User: The target is the cyanophage baseplate Pam3 plug gp18 domain-containing protein, or one domain of it: MSTIYVELPLFTDAKYRYGLALEGQSWQFTFYWNTRCSQWHMDLRMEDQTPVVLGYALVPQYPMMVDYNLEDIGLTGYFILLPINATISNKITEESDIMPEFFSLFYVYNVED
The starting design is a 79-residue minibinder: SPPYYGGLPIEDLIKMLQKAREEGEKATQISKEEFEREVKEYDVVFIQLPVKDKDGNSYNRFVVFDKKGNILAQLLEKQ

Predicted complex (target, then binder):
């Protein structure tokens, strides 16, 4: 069993979107800064824009969206926000407003033999 | 422990990601066929990174690691 980490690019724009292929399908991602709660949020949609998960708050070093049963639509893994290096890992705080300068977002899944 | 982290301590994963970004392009390039064999036959970790060349063309770099965090190879595939 091999583990694959797919980077989802992060940008400093207050809101942006792009498509990305994950596990053989195209998906649509929207990222935006929520000034009311000082957190980044992510929307996941299917290629045809059908909403899957909207307004998910990004939290460092936690497997995200694991309870959303995404395997039913072809996503067997999870999303995780990780520090870009070990130095930042030692400075992780509960504050999420320092994304995207210090973090990278990954989709993580396993490939069976 | 955490199947959600690919079975690695999070510190080790962060180090592998940093190494993939800094050193992955220097690794021995393998064919797509060899990459697909590695995925199916061995317990290895793959890191897929979006990259651009000097002309702005978009690629995915797949960096292959052993379980000890050493880079074994890379594959560069146009997006």
């Amino acid at each position: 069993m091999s583990t694959i980490y797919v980077e989802l690019p992060l940008f400093t724009d207050a809101k942006y979107r792009y498509g990305l292929a994950l596990e053989g399908q195209s998906w649509q991602f929207t990222f935006y800064w929520n000034t009311r709660c000082s957190q980044w949020h992510m929307d996941l949609r299917m290629e045809d824009q059908t909403p899957v998960v909207l307004g998910y708050a990004l939290v460092p070093q936690y497997p995200m969206m694991v309870d959303y049963n995404l395997e039913d639509i072809g996503l067997t893994g999870y999303f995780i926000l990780l520090p870009i290096n070990a130095t930042i890992s030692n400075k992780i705080t509960e504050e999420s407003d320092i994304m995207p300068e210090f973090f990278s977002l990954f989709y993580v899944y396993n490939v069976e033999d | 422990s955490p199947p959600y982290y690919g079975g690695l301590p999070i510190e080790d994963l962060i180090k592998m990601l940093q190494k993939a970004r800094e050193e992955g392009e220097k690794a021995t390039q393998i064919s797509k066929e060899e990459f697909e064999r590695e995925v199916k036959e061995y317990d290895v970790v793959f890191i897929q990174l979006p990259v651009k060349d000097k002309d702005g063309n978009s690629y995915n770099r797949f960096v292959v690691f052993d379980k000890k965090g050493n880079i074994l190879a890379q594959l560069l595939e146009k997006q």
Where do they meet?

Reply: The binder's first strand pairs with the target strand running from T3 to E7. Its first helix lies across target L82, P83 and F106, and its opening loop reaches target P63, Y78 and I80. Every structure and binding outcome here is computed, not measured.

User: Weaker or stronger: the binder with R21M?

Reply: Much weaker, by prediction. Binder R21, in the first helix, forms a salt bridge with target E7 and a hydrogen bond with S104. Methionine can supply neither in the same way, and the variant has no reliable modelled placement.

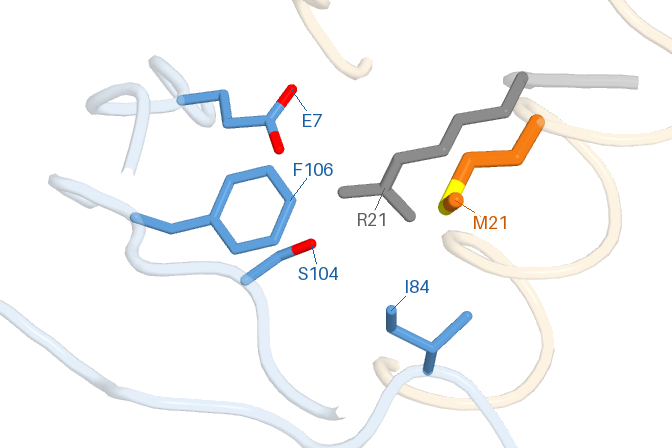
R21M near target E7, S104 and F106, with the old side chain gray, the new one orange and target residues blue. The close-ups each come from a single predicted structure, whose polar contacts are dashed; the description keeps to bonds found in a majority of the models.

User: What is the expected effect of V44K+Q48Y?

Reply: It is expected to diminish binding. Binder V44, just before the strand, pairs with target T3, while Q48 pairs with target Y5 and E7 and rests against V6. These are backbone bonds, so any harm to them is probably indirect. The new complex is uncertain, and neither mutation can be singled out.

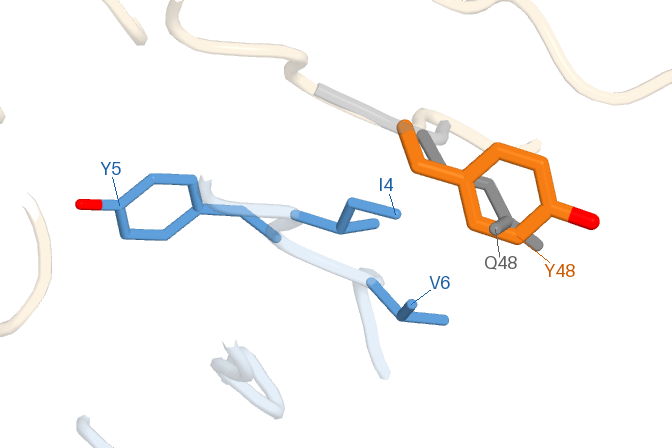
Q48Y beside target I4, Y5 and V6.

User: Does V39W+Q48M bind less well than the running best?

Reply: Yes, less well in the prediction. Binder V39, in the second helix, touches target V111 and bonds through its backbone to S2. Tryptophan may be too bulky there, but binder Q48 changes too, and no dependable structure separates the effects.

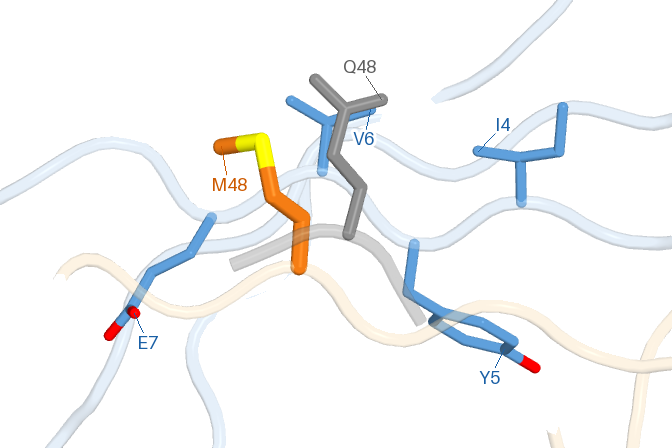
Q48M beside target I4 through E7.

User: How does V45A look for binding?

Reply: Poor; predicted binding deteriorates. V45, on the binder's strand, lies against target Y5. Alanine probably covers too little of that ring, though how the variant sits is unclear.

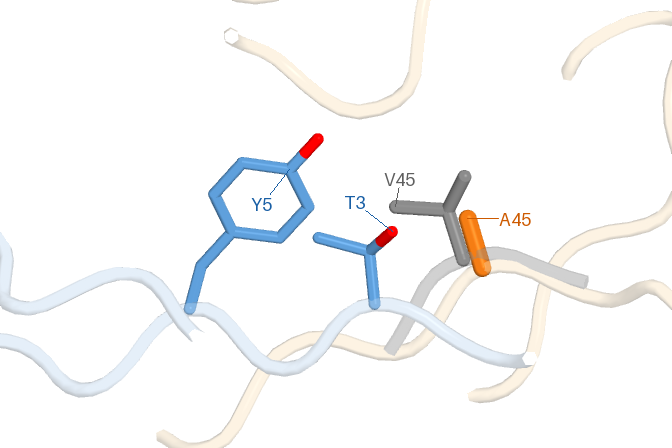
V45A with target T3 and Y5.

User: Would R21N help or hurt the interaction?

Reply: It is predicted to hurt badly, leaving no convincing docked arrangement. Asparagine is polar, but it is uncharged and probably too short to replace arginine's links to target E7 and S104.

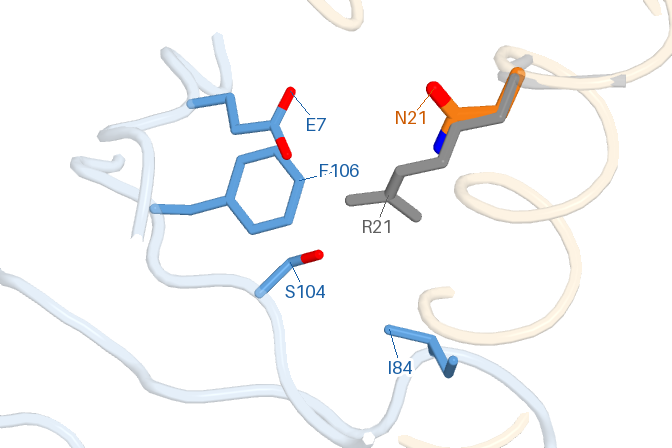
R21N near target E7, S104 and F106.

User: Weaker or stronger with I14R?

Reply: Far weaker, as modelled. Binder I14, in the first helix, nestles against target P83 and N85. A long, charged side chain plausibly spoils that compact fit, although the variant's contacts cannot be trusted.

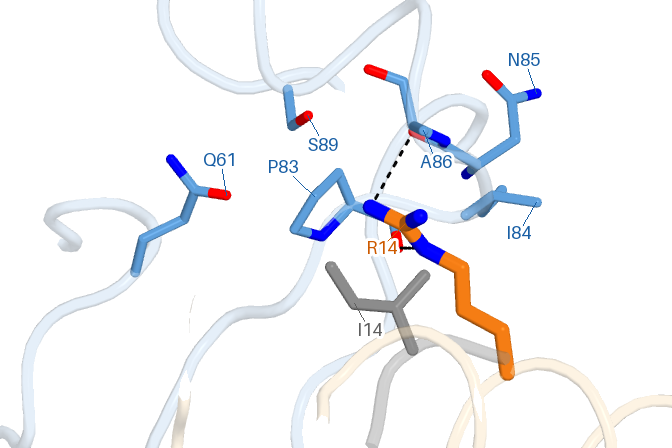
I14R among target P83, I84, N85 and A86.

User: What should R21E do to binding?

Reply: It is expected to diminish it greatly, and no clear binding mode emerges. Glutamate would face target E7 with a like charge. Since methionine and asparagine also fare badly, the loss of arginine's contacts is the likely common cause.

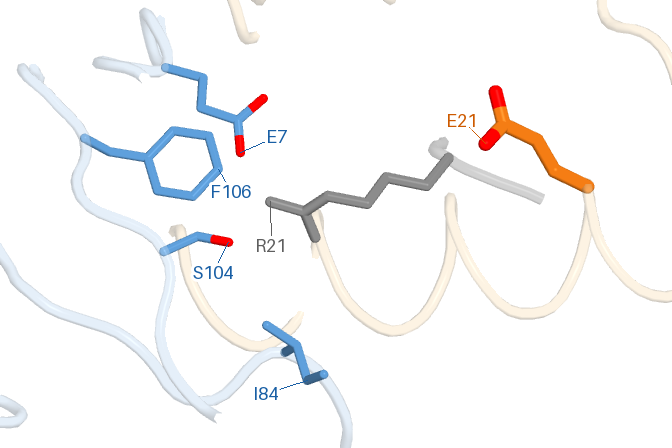
R21E laid onto the earlier design's pose, near target E7 and S104.

User: Does Y4K+L17E bind less well than the running best?

Reply: Yes, predicted binding is weaker, and the geometry is unresolved. Binder Y4, in the opening loop, leans on target P63 and Y78, and L17, in the first helix, meets target F106. Both mutations put charge into largely nonpolar contacts, so either could be responsible.

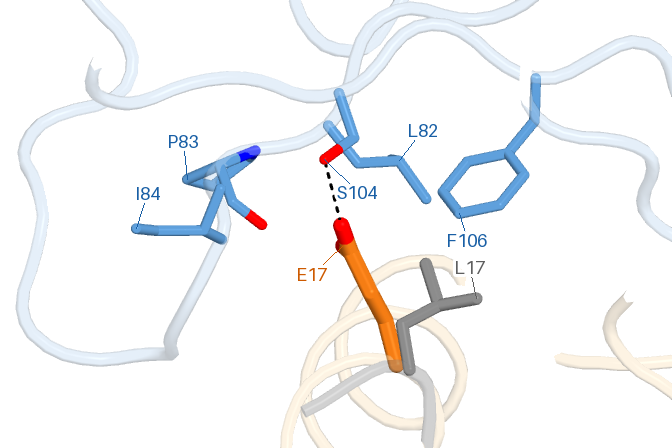
L17E near target L82, I84 and F106.

User: How does Q18F look?

Reply: Poor, with computed binding reduced. Binder Q18, in the first helix, only grazes target I84 and N85, and the variant cannot be placed with confidence. The contacts do not explain this loss.

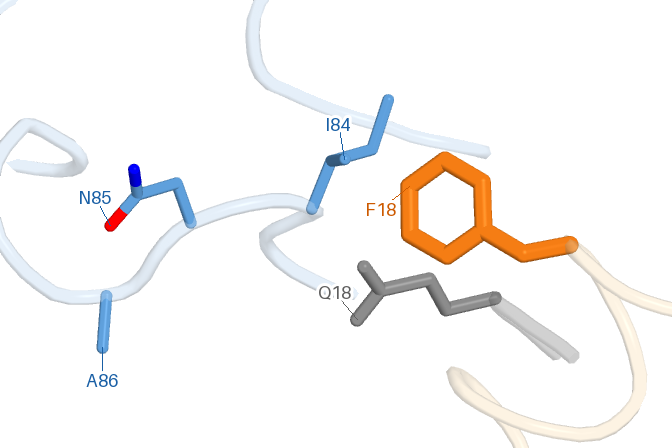
Q18F beside target I84, N85 and A86.

User: Would L13Y help or hurt?

Reply: Hurt, according to the prediction. Binder L13, in the first helix, fits against target Y5 and L82. Tyrosine may crowd that spot, though there is no firm structure to show it. The starting design remains the running best.

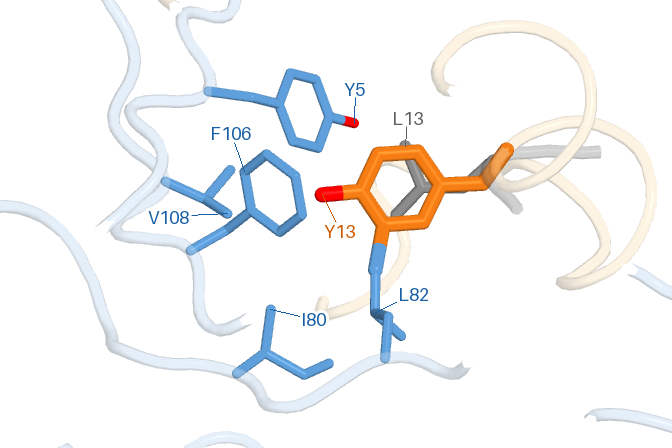
L13Y among target Y5, I80, L82 and F106.

User: Weaker or stronger: the binder with L17I?

Reply: Stronger, as predicted, so L17I is carried forward. Isoleucine keeps the contact with target F106 and adds I84. Binder I14 also reaches target I84 and binder D43 settles against target M1, while binder Y4 leaves target P63. The differently branched side chain seems to suit this hydrophobic patch.

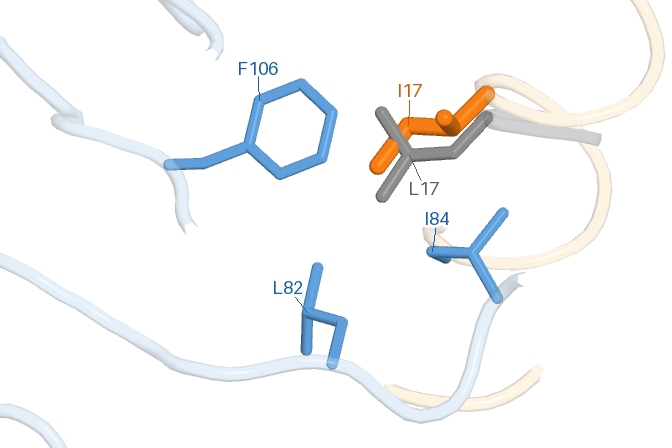
L17I with target L82, I84 and F106.

User: What is the expected effect of adding I10K+L13V?

Reply: It is expected to enhance binding greatly, and both mutations join the running best. In the first helix, position 10 keeps target L82 but loses Q61, and position 13 keeps target Y5 but loses L82. Binder I14 and Q18 gain contact with target N85, while the opening loop gives up links to target Q61, P63 and Y78. A smaller residue at 13 may let the helix settle differently, but this trial does not isolate it.

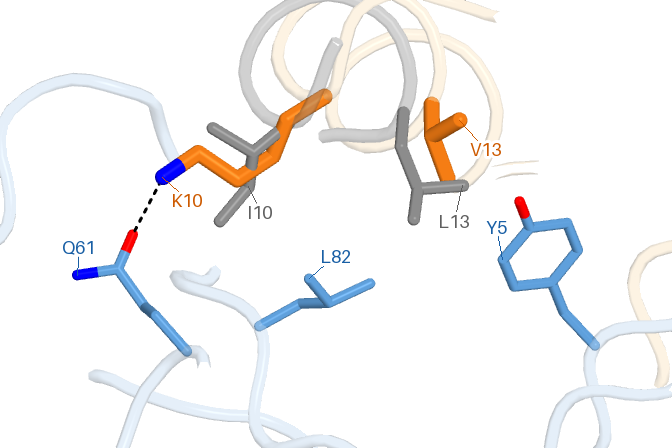
I10K+L13V near target Y5, Q61 and L82.

User: Does G6F+I17L bind less well than the running best?

Reply: Yes, far less well by prediction. Binder G6, in the loop, hardly meets the target, whereas phenylalanine contacts target T3, Y78, V108 and N110. Leucine at 17 touches target L82 as well as F106. However, binder Y5 loses its backbone bond to target Y5, and binder K10 and L49 lose target L82 and F106, respectively. The ring may displace its neighbours, and undoing L17I may add to the cost.

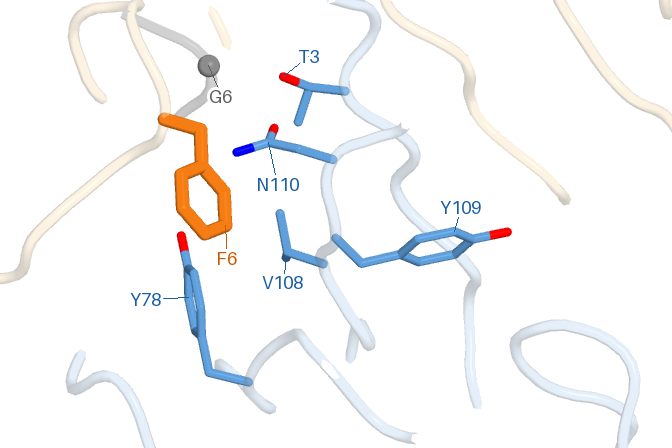
G6F among target T3, Y78, V108 and N110.

User: How does K10L+E38A look?

Reply: Unremarkable, with predicted binding about the same, so neither is kept. Leucine at 10 holds target L82 and adds Q61. Position 38, in the second helix, only brushes target S2 with either side chain. Neither charge appears essential.

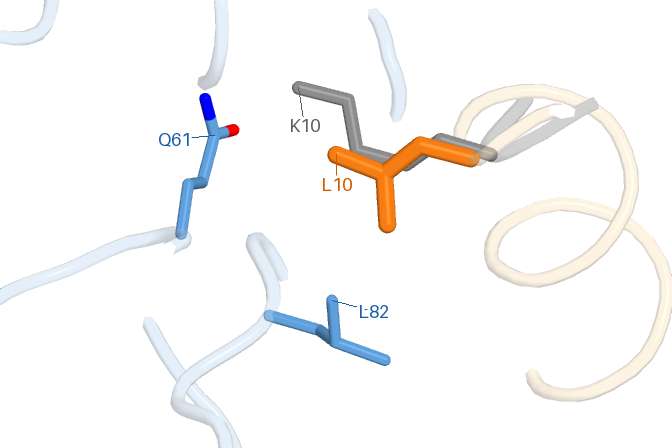
K10L beside target Q61 and L82.

User: Would Y5V in the binder help or hurt?

Reply: Help, in the prediction, and it enters the running best. The loop's tyrosine rests on target I80. Valine keeps that contact and the backbone bond to target Y5, and also packs against target Y5, L82 and V108, suggesting that it tucks better into this nonpolar patch. Binder P2 and D43 gain packing on target P63 and M1, respectively, and the backbone of binder G6 bonds to target Y78.

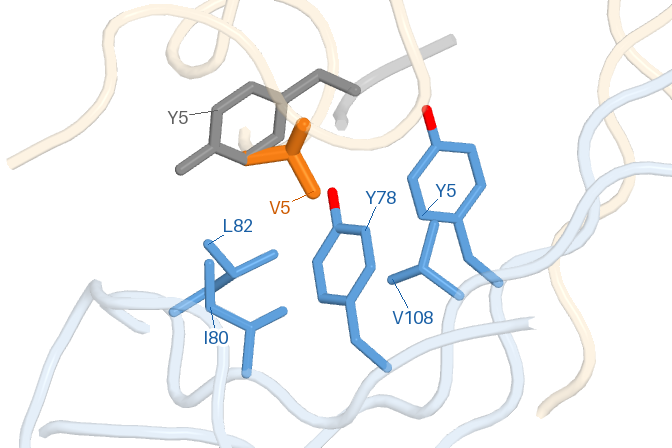
Binder Y5V among target Y5, I80, L82 and V108.

User: Weaker or stronger with I17Q+Q48N?

Reply: Much weaker, as computed. Glutamine at 17 still touches target F106 and adds hydrogen bonds to E7 and S104, and asparagine at 48 preserves the strand pairing. Packing shifts elsewhere: the binder gains contacts with target Y5 and L82, but its I14 loses target P83 and N85, and its P2 loses P63. A polar group beside F106 may cost more than its bonds repay, though Q48N could also contribute.

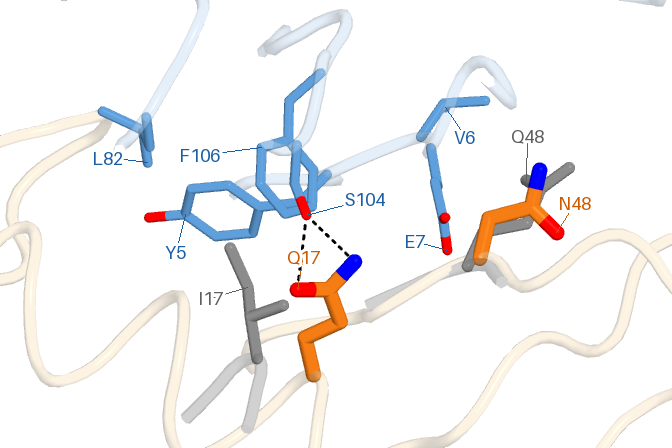
I17Q+Q48N near target V6, E7, S104 and F106.

User: What is the expected effect of S1G+K10A?

Reply: Essentially none is expected, and the running best stands. Glycine at the binder's tip loses most of serine's contact with target Q61, and alanine gives up lysine's hydrogen bond to Q61 and its packing on L82. Binder P2 shifts from target P63 to Q61, and binder D43 stops packing on target M1. Position 10 seems tolerant, which hints that L13V matters more in the earlier pair.

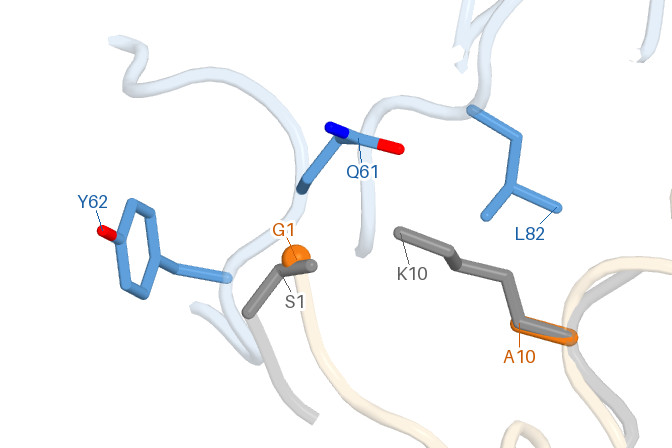
S1G+K10A near target Q61, Y62 and L82.

User: Which design is best overall?

Reply: The one carrying Y5V+I10K+L13V+L17I, which has a confidently modelled interface and is predicted to bind far better than the start: SPPYVGGLPKEDVIKMIQKAREEGEKATQISKEEFEREVKEYDVVFIQLPVKDKDGNSYNRFVVFDKKGNILAQLLEKQ

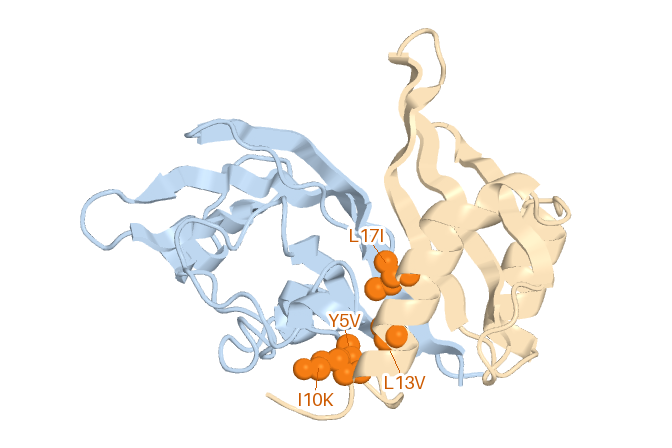
The whole final complex, with the target pale blue, the binder pale orange and side chains that differ from the start as orange spheres.

User: What does this target want from a binder?

Reply: The predictions favor a binder strand paired with target T3 to E7, with V45 covering target Y5, and an arginine at 21 reaching target E7 and S104. They also favor compact, branched hydrophobic side chains: valine at 5 against target I80, L82 and V108, valine at 13 against Y5, isoleucine at 14 against P83 and N85, and isoleucine at 17 against F106. Binder positions 1, 10 and 38 appear forgiving.

They argue against replacing binder R21, shrinking V45, putting arginine at 14 or placing aromatic rings at 13 or 18. Bulk at 6, polar residues at 17 and changes to Q48 also look risky, though that evidence comes only from paired mutations.